The target is precorrin-2 C(20)-methyltransferase from Heliobacteriaceae, or possibly one domain of it: MLGRFYGIGVGPGDPGLLTCRAVQLLQKVPVIFTPQGKGGGEGVATTIIRDVLPAETQVVSLHLPMTGDESRLQEAWDEAARQIYEVLASGREAAFITIGDCLLFSTYGYLLKSLQKINPEIEVESVPGITSFCAAASRVNIPLAEGEEPLLIVPALRDPEELRPLLRQFPNLVLMKVASRFDGVYDLLKEEGRDKSSLFISRCGTAEEKIEKDLSRLVGQKLDYLSLLLVKQKGEEI

The starting design is a minibinder of 72 residues: SDDDDSRELLAALAEARANGGGMIVVSPSNHPDDHTYSISIHYVHDDGNSRRRTVPGITLQRLAELWAALYS

Predicted structure:
């Protein structure tokens, strides 16, 4: 009666990192919802899946504003959920796609809550995707963490200086979205003796991929917004 | 409330450590003036089930202090 809903993580950029389950669903589901791309154009998630979609598949862009106003965010998610529900109520399946994994740093979780408020009987399947930091670690054959070591993930950093106490206490860090703050982060890594046990990766798995072990070469350069640092313990071989 | 958040975070960190460590995710709050973060701790409990605990309103300095207290 109701169509089934899927949340699909499409991985970090390389179409070869789509899961088999993601590909099967993408080739079956008639309607795909995706966040609107920067400037209104095709988003990164849509680019990743373009070559696996049947010609007849409908791709619908959702406007999800970038605002700190919680009531406006909730209105946007509720409106997106109503659009999706119209498809499901017709008996058709639909999916929402997102870069990386669908349940980590993703709007999918909020959208799912809004859908379930409309109708708790909606059947949902969430399909995991390869995170950017997992892809980066695999690309360079460096473990993110070993044994009982913690892994600290910093998806966005406001002020590089806030990183200093973390660098002193945690053996493994992933710093994401480092481009705009790189020079400050580099200075701090050098001061804490961790610059030579850190690795820069941007656009992992794409033609524009950049991997740099000598972080001093990146100082003062314009870096891709899809960039991260893998930060390992002082003296660790990388 | 800050003391309550700190106690909750310390308990969550201690539980994760007792269960073999974990992944700590640091997400900025929607309140930029207070320099706080939501700290999510993900680990696998002895029963084999994944657990997630999230504590709001934590500065990164405070996270580091609480983590260090577990090893002192």
């Amino acid at each position: 009666m109701l169509g089934r809903f899927y949340g699909i993580g499409v991985g970090p950029g390389d179409p070869g990192l789509l899961t088999c389950r993601a590909v099967q669903l993408l080739q079956k589901v008639p309607v795909i919802f995706t966040p609107q791309g920067k400037g209104g154009g095709e988003g990164v998630a849509t680019t990743i899946i373009r070559d696996v979609l049947p010609a007849e598949t409908q791709v619908v862009s959702l406007h999800l504003p970038m605002t700190g106003d919680e009531s406006r965010l909730q209105e946007a998610w509720d409106e997106a959920a109503r659009q999706i529900y119209e498809v499901l109520a017709s008996g058709r399946e639909a999916a929402f796609i997102t870069i990386g994994d669908c349940l980590l740093f993703s709007t999918y979780g909020y959208l799912l809550k809004s859908l379930q408020k409309i109708n708790p009987e909606i059947e949902v399947e969430s399909v995991p995707g390869i995170t950017s930091f997992c892809a980066a670690a695999s690309r360079v054959n460096i473990p993110l963490a070993e044994g009982e070591e913690p892994l600290l993930i910093v998806p966005a950093l406001r002020d590089p200086e806030e990183l200093r106490p973390l660098l002193r206490q945690f053996p493994n860090l992933v710093l994401m979205k480092v481009a705009s703050r790189f020079d400050g982060v580099y200075d701090l890594l050098k001061e804490e003796g961790r610059d030579k046990s850190s690795l820069f990766i941007s656009r992992c798995g794409t033609a524009e991929e950049k991997i740099e072990k000598d972080l001093s070469r990146l100082v003062g350069q314009k870096l891709d917004y899809l960039s991260l640092l893998l930060v390992k313990q002082k003296g660790e071989e990388i | 409330s800050d003391d309550d958040d700190s106690r909750e975070l310390l308990a969550a960190l201690a539980e994760a450590r007792a269960n073999g460590g974990g992944m700590i995710v640091v997400s900025p709050s929607n309140h930029p003036d207070d320099h706080t973060y939501s700290i999510s701790i993900h680990y696998v409990h002895d029963d084999g089930n994944s657990r997630r605990r999230t504590v709001p309103g934590i500065t990164l300095q405070r996270l580091a202090e609480l983590w260090a207290a577990l090893y002192s």

The site centers on a target strand running from Leu151 to Val154, which pairs through backbone hydrogen bonds with the binder's first strand. The binder's second helix lies against the target's Pro165, Leu166, Gln169 and Phe170, while a binder loop and the start of the second strand face the target's charged Arg158 and Glu162. All structures and binding effects here are computed rather than measured, and they may be mistaken.

Each trial makes one substitution in the parent sequence, meaning the best design so far, and is judged against it.

What happens on changing tyrosine 71 to arginine, near the end of the binder's second helix? Predicted affinity rises. Tyr71 has no steady contact with the target, whereas Arg71 forms a hydrogen bond with the target's Gln169. A long, flexible side chain tipped with hydrogen bond donors probably reaches this partner more easily than a rigid ring does. Arg71 joins the parent sequence.

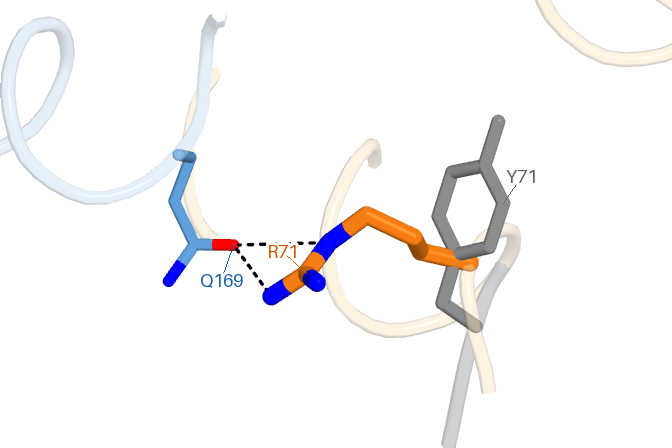
Tyrosine 71 to arginine beside the target's Gln169, with the old side chain in gray, the new one in orange and the target residue in blue. Dashes in these pictures mark polar contacts in a single prediction; the discussion ignores those that don't recur across predictions.

How does the same position respond to changing arginine 71 to phenylalanine? The substitution is predicted to weaken binding. The hydrogen bond to the target's Gln169 disappears, Phe71 finds no lasting partner, and the binder's Ala68 also loses contact with that glutamine. Neither aromatic residue tried here engages the target, which suggests that polar reach matters more than hydrophobic bulk. Arg71 stays.

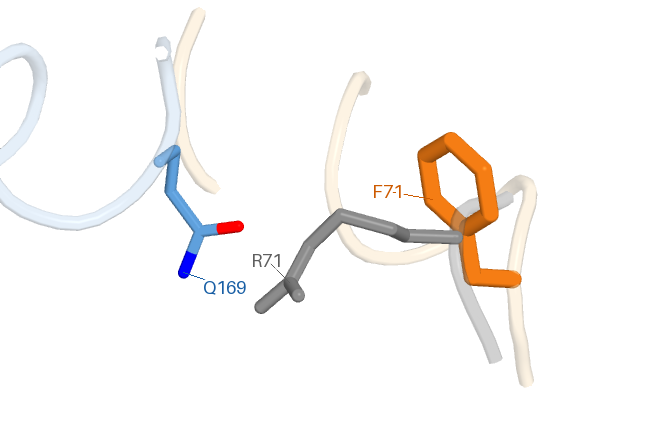
Arginine 71 to phenylalanine, shown with the target's Gln169.

In the loop after the binder's first strand, what comes of changing serine 29 to aspartate? Predicted affinity is about the same. Ser29 hydrogen bonds to the target's Arg158 through both backbone and side chain, while Asp29 keeps only the backbone bond. A carboxylate near an arginine might be expected to form a salt bridge, but none appears. The parent sequence keeps Ser29.

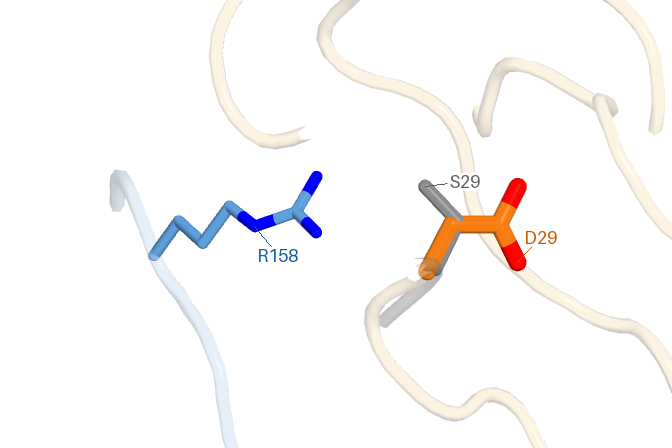
Serine 29 to aspartate, shown with the target's Arg158.

Further along that loop, what is the effect of changing histidine 35 to arginine? This trial is predicted to strengthen binding. His35 hydrogen bonds to the target's Glu162, whereas Arg35 forms a salt bridge with the target's Asp159. The binder's Pro28 also comes to rest against the target's Pro155. A positive side chain plausibly suits this acidic patch, and Arg35 is carried forward.

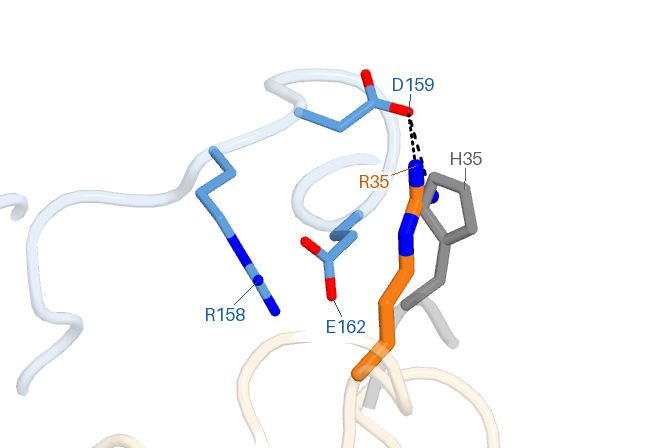
Histidine 35 to arginine, with the target's Arg158, Asp159 and Glu162.

Does it matter if the binder's first strand changes valine 25 to isoleucine? Predicted affinity holds steady. Both side chains sit against the target's Leu104, Phe105 and Ile153. This hydrophobic cluster seems to accept either branched residue, and the extra carbon brings no new partner. Val25 remains.

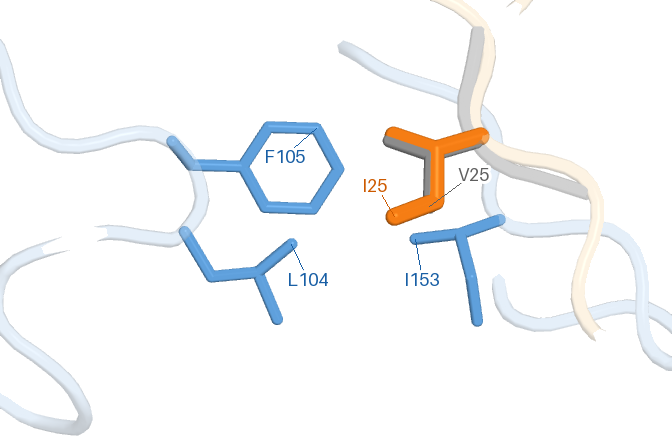
Valine 25 to isoleucine, with the target's Leu104, Phe105 and Ile153.

What about changing glycine 20 to histidine, in the loop leading into that strand? Binding is predicted to be essentially unchanged. Gly20 only grazes the target's Gly147 and Glu148, and His20 does no more. The position appears too peripheral for the added ring to matter, so the parent sequence keeps glycine.

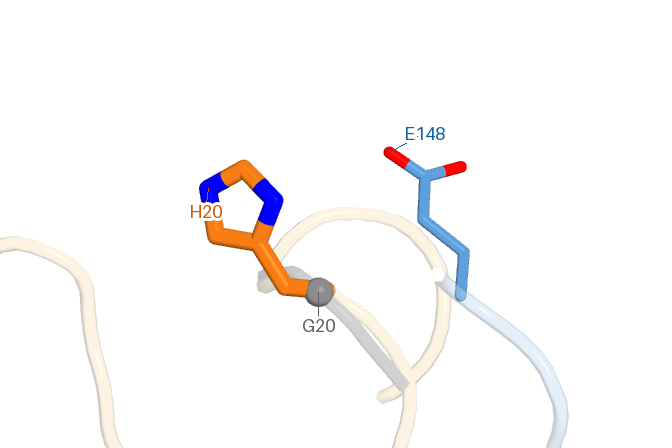
Glycine 20 to histidine, near the target's Glu148.

Back on the second helix, what follows from changing alanine 68 to serine? There is little difference in predicted affinity. Ser68 preserves alanine's contact with the target's Gln169 and adds a hydrogen bond to it, but the binder's Arg71 loses a hydrogen bond to the backbone of that same residue. The gain and loss may cancel. Ala68 is retained.

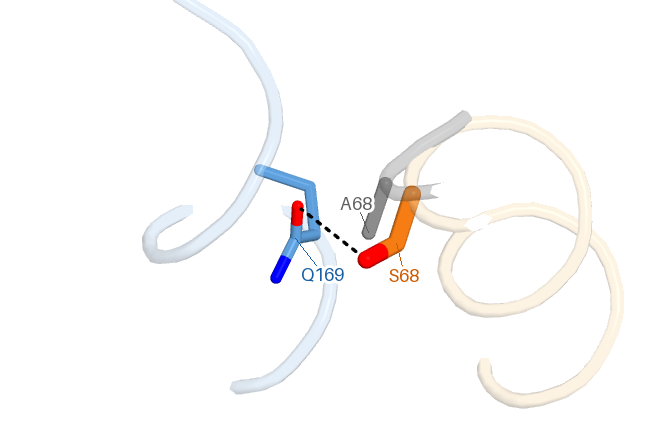
Alanine 68 to serine, beside the target's Gln169.

How does the design fare on changing valine 26 to asparagine in the first strand? Predicted affinity falls sharply. Val26 makes a backbone hydrogen bond with the target's Ile153 and lies against its Pro155. Asn26 loses the bond and only brushes the proline. Nearby, the binder's Pro28 leaves that proline, and its Val25 gains contact with it while losing the target's Leu104.

Valine favors strand geometry and suits nonpolar surroundings, whereas asparagine is a poorer strand former whose amide needs polar partners. The substitution probably loosens this end of the strand pairing, and it is not kept.

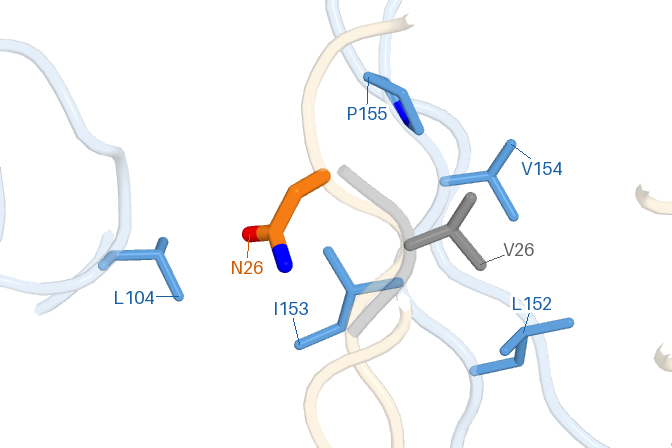
Valine 26 to asparagine, with the target's Leu104 and Leu152 through Pro155.

In the binder's second strand, what results from changing tyrosine 37 to leucine? It is predicted to weaken binding greatly. Tyr37 rests against the target's Leu157 and Glu162 and hydrogen bonds to the glutamate. Leucine has neither the broad ring nor the hydroxyl, which may account for the loss, but the variant cannot be placed reliably on the target, so its contacts are unknown. Tyr37 stays.

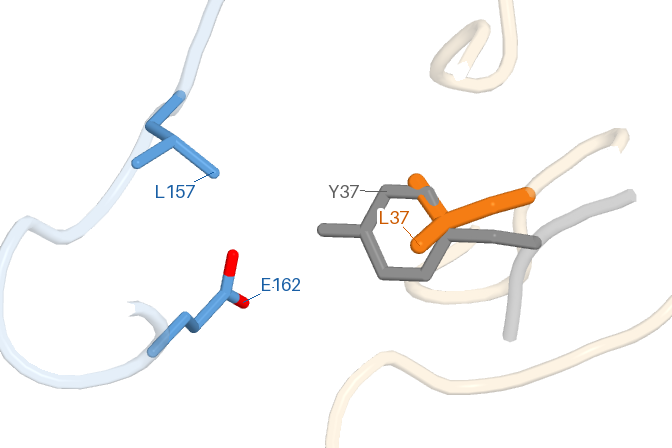
Tyrosine 37 to leucine, with the target's Leu157 and Glu162.

What does changing leucine 60 to valine do in the second helix? Predicted affinity falls. Leu60 touches the target's Leu157, Glu162 and Leu166, and the shorter Val60 no longer reaches Leu157. Contacts shift elsewhere too: the binder's Val25 trades the target's Leu104 for Pro155, its Val26 trades Pro155 for Leu152, and its Pro28 loses that proline.

The binder's Arg35 gains a salt bridge with the target's Glu162, but this apparently does not offset valine's shorter reach and poorer fit to a helix. The parent sequence keeps Leu60.

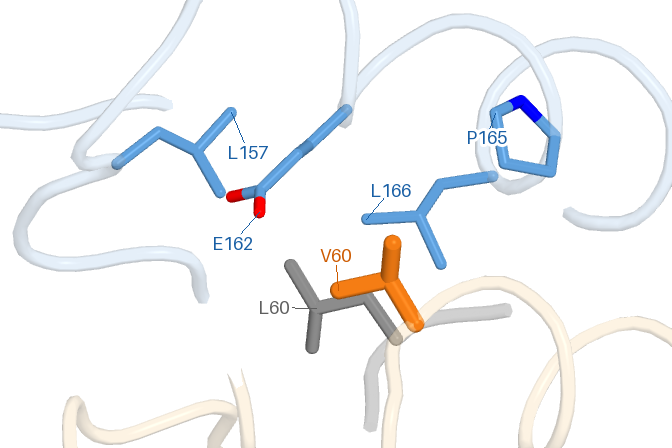
Leucine 60 to valine, among the target's Leu157, Glu162, Pro165 and Leu166.

Is anything altered by changing proline 32 to serine, in the loop between the first two strands? Predicted affinity hardly moves. The backbone of Pro32 hydrogen bonds to the target's Arg158, while Ser32 makes only glancing contact with it. That bond seems to contribute little by itself, perhaps because water can replace it. Pro32 remains.

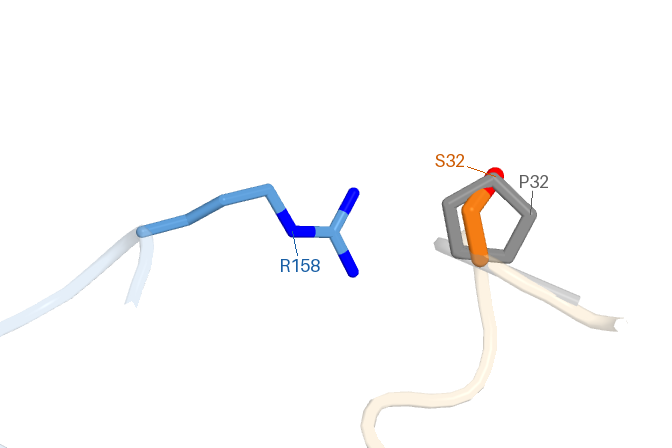
Proline 32 to serine, near the target's Arg158.

At the start of the first strand, what comes of changing glycine 22 to methionine? Predicted affinity rises. Gly22 offers only a backbone hydrogen bond to the target's Leu151. Met22 keeps it and lays a side chain against the target's Pro150. The flexible, nonpolar chain likely covers surface that glycine leaves open, outweighing the loss of a hydrogen bond from the binder's Arg71 to the backbone of the target's Gln169. Met22 enters the parent sequence.

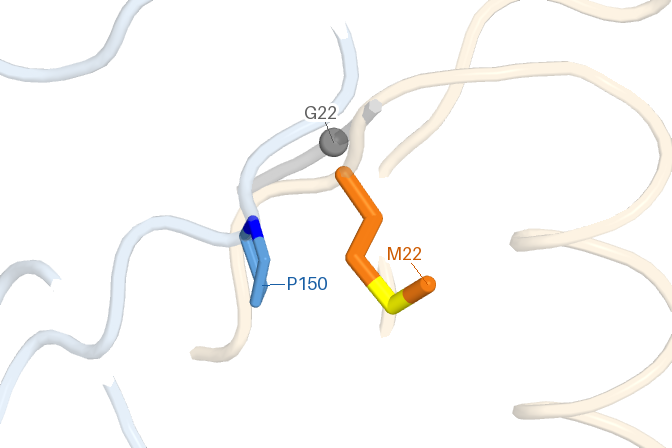
Glycine 22 to methionine, beside the target's Pro150.

How does the second helix take to changing alanine 64 to serine? No clear change in binding is predicted. Ala64 sits against the target's Pro165 and Gln169. Ser64 still touches the proline and hydrogen bonds to its backbone, but gives up the glutamine. This looks like an even exchange, and Ala64 is kept.

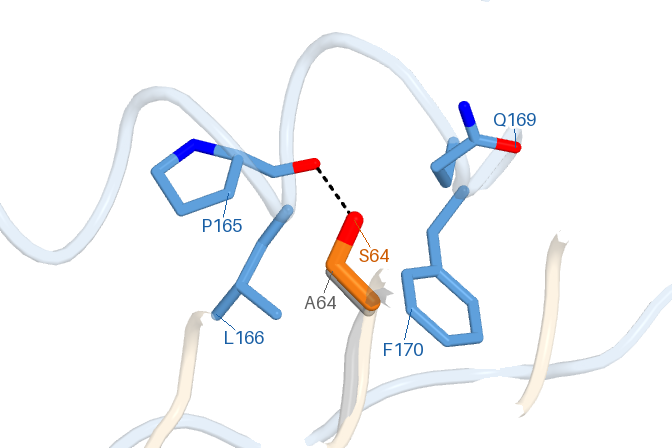
Alanine 64 to serine, with the target's Pro165, Leu166, Gln169 and Phe170.

Returning to the first strand, what happens on changing methionine 22 to tyrosine? Predicted affinity falls steeply. Like methionine, Tyr22 touches the target's Pro150 and holds the backbone bond to its Leu151. The binder's Pro32 loses its hydrogen bond to the target's Arg158, but that loss is tolerated in the Ser32 trial, so the contacts do not explain the drop. A rigid ring may simply be harder to accommodate here. Met22 stays.

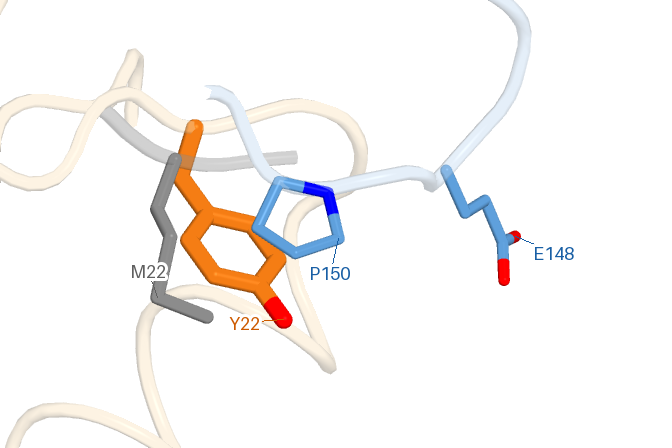
Methionine 22 to tyrosine, with the target's Glu148 and Pro150.

With Met22 now in place, what does changing tyrosine 37 to leucine do in the second strand? It is again predicted to weaken binding, though less severely. Leu37 makes no steady target contact, forfeiting tyrosine's packing against the target's Leu157 and Glu162 and its hydrogen bond to the latter. The binder's Arg35 also loses its salt bridge to the target's Asp159, and the binder's Ala64 parts from the target's Gln169. Tyr37 may therefore help seat the surrounding interface, and it is retained.

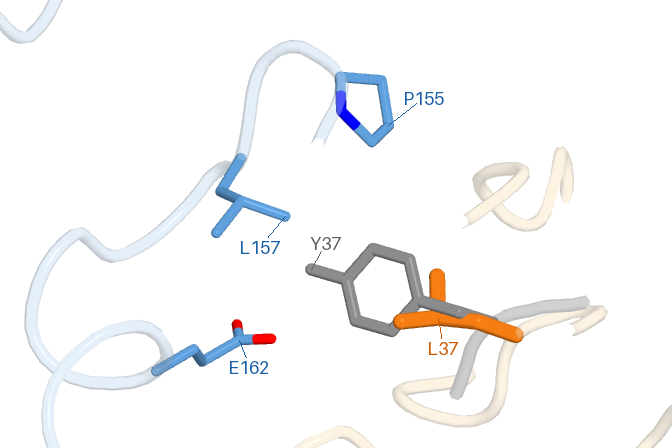
Tyrosine 37 to leucine, with the target's Pro155, Leu157 and Glu162.

What is the effect of changing valine 26 to isoleucine in the first strand? Predicted affinity stays level. Ile26 preserves the backbone bond to the target's Ile153 and the contact with its Pro155, and also reaches its Leu152. Meanwhile the binder's Trp67 loses a hydrogen bond to the backbone of the target's Gln169. Set beside the asparagine trial, this suggests that the position needs a branched, nonpolar residue, with some latitude in size. Val26 remains.

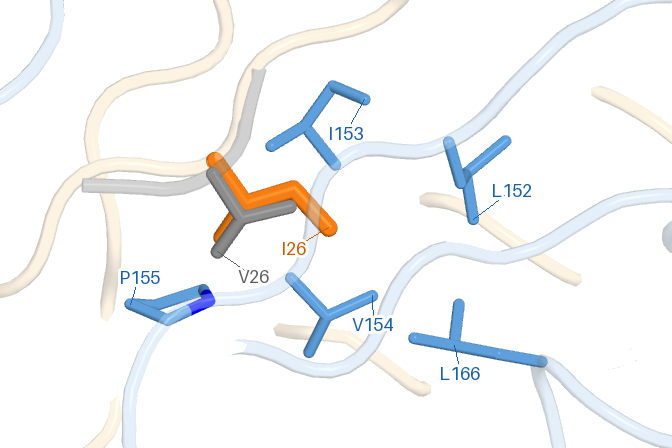
Valine 26 to isoleucine, with the target's Leu152 through Pro155 and Leu166.

What follows from changing arginine 35 to histidine, restoring the loop's starting residue? Binding is predicted to stay about the same. Arg35 forms a salt bridge with the target's Asp159 and leans on its Glu162, while His35 only skims the glutamate. The contacts do not explain why arginine helps in the earlier trial yet seems dispensable here. Its benefit may depend on the rest of the binder, which now includes Met22. The parent sequence keeps Arg35.

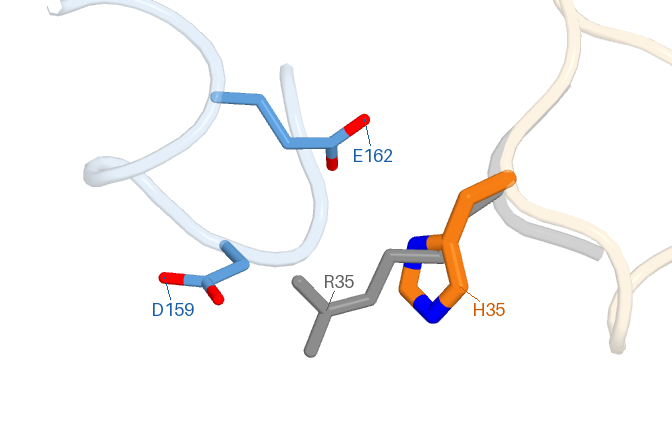
Arginine 35 to histidine, with the target's Asp159 and Glu162.

The best design overall combines glycine 22 to methionine, histidine 35 to arginine and tyrosine 71 to arginine. Its predicted affinity is far higher than that of the starting design, and its interface is modelled with confidence.

Its sequence is: SDDDDSRELLAALAEARANGGMMIVVSPSNHPDDRTYSISIHYVHDDGNSRRRTVPGITLQRLAELWAALRS

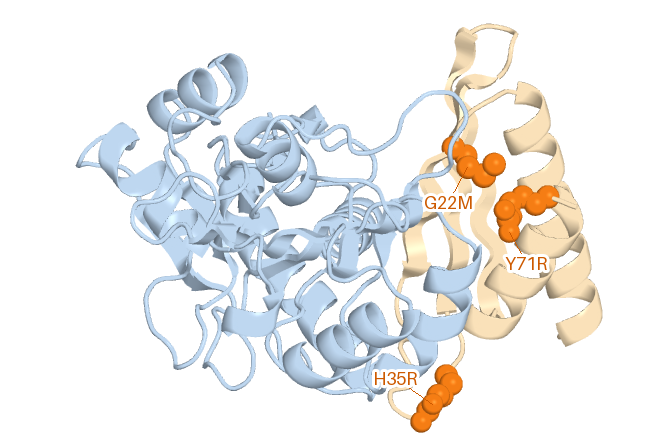
The whole final complex, with the target in pale blue, the binder in pale orange and the side chains that differ from the start as orange spheres.

Against this target, the predictions favor a binder strand whose positions 22, 24 and 26 pair with the backbone of the target's Leu151 and Ile153, and whose nonpolar side chains cover the surrounding surface. Binder position 22 does best with flexible methionine against the target's Pro150, while positions 25 and 26 accept either valine or isoleucine.

Beside that strand, the predictions favor tyrosine at binder position 37, supplying both a ring and a hydroxyl at the target's Leu157 and Glu162, and leucine at position 60, long enough to span the target's Leu157 and Leu166. The binder's Leu63 and Trp67 cover the target's Phe170, though no trial varies them. Arginine is favored at binder position 71, facing the target's Gln169, and less certainly at position 35, facing its Asp159.

The substitutions to avoid, by these predictions, are asparagine at binder position 26, tyrosine at 22, leucine at 37, valine at 60 and phenylalanine at 71. Adding serine hydrogen bonds at 64 or 68, or making the loop substitutions tried at 20, 29 and 32, is expected to leave binding much as it is.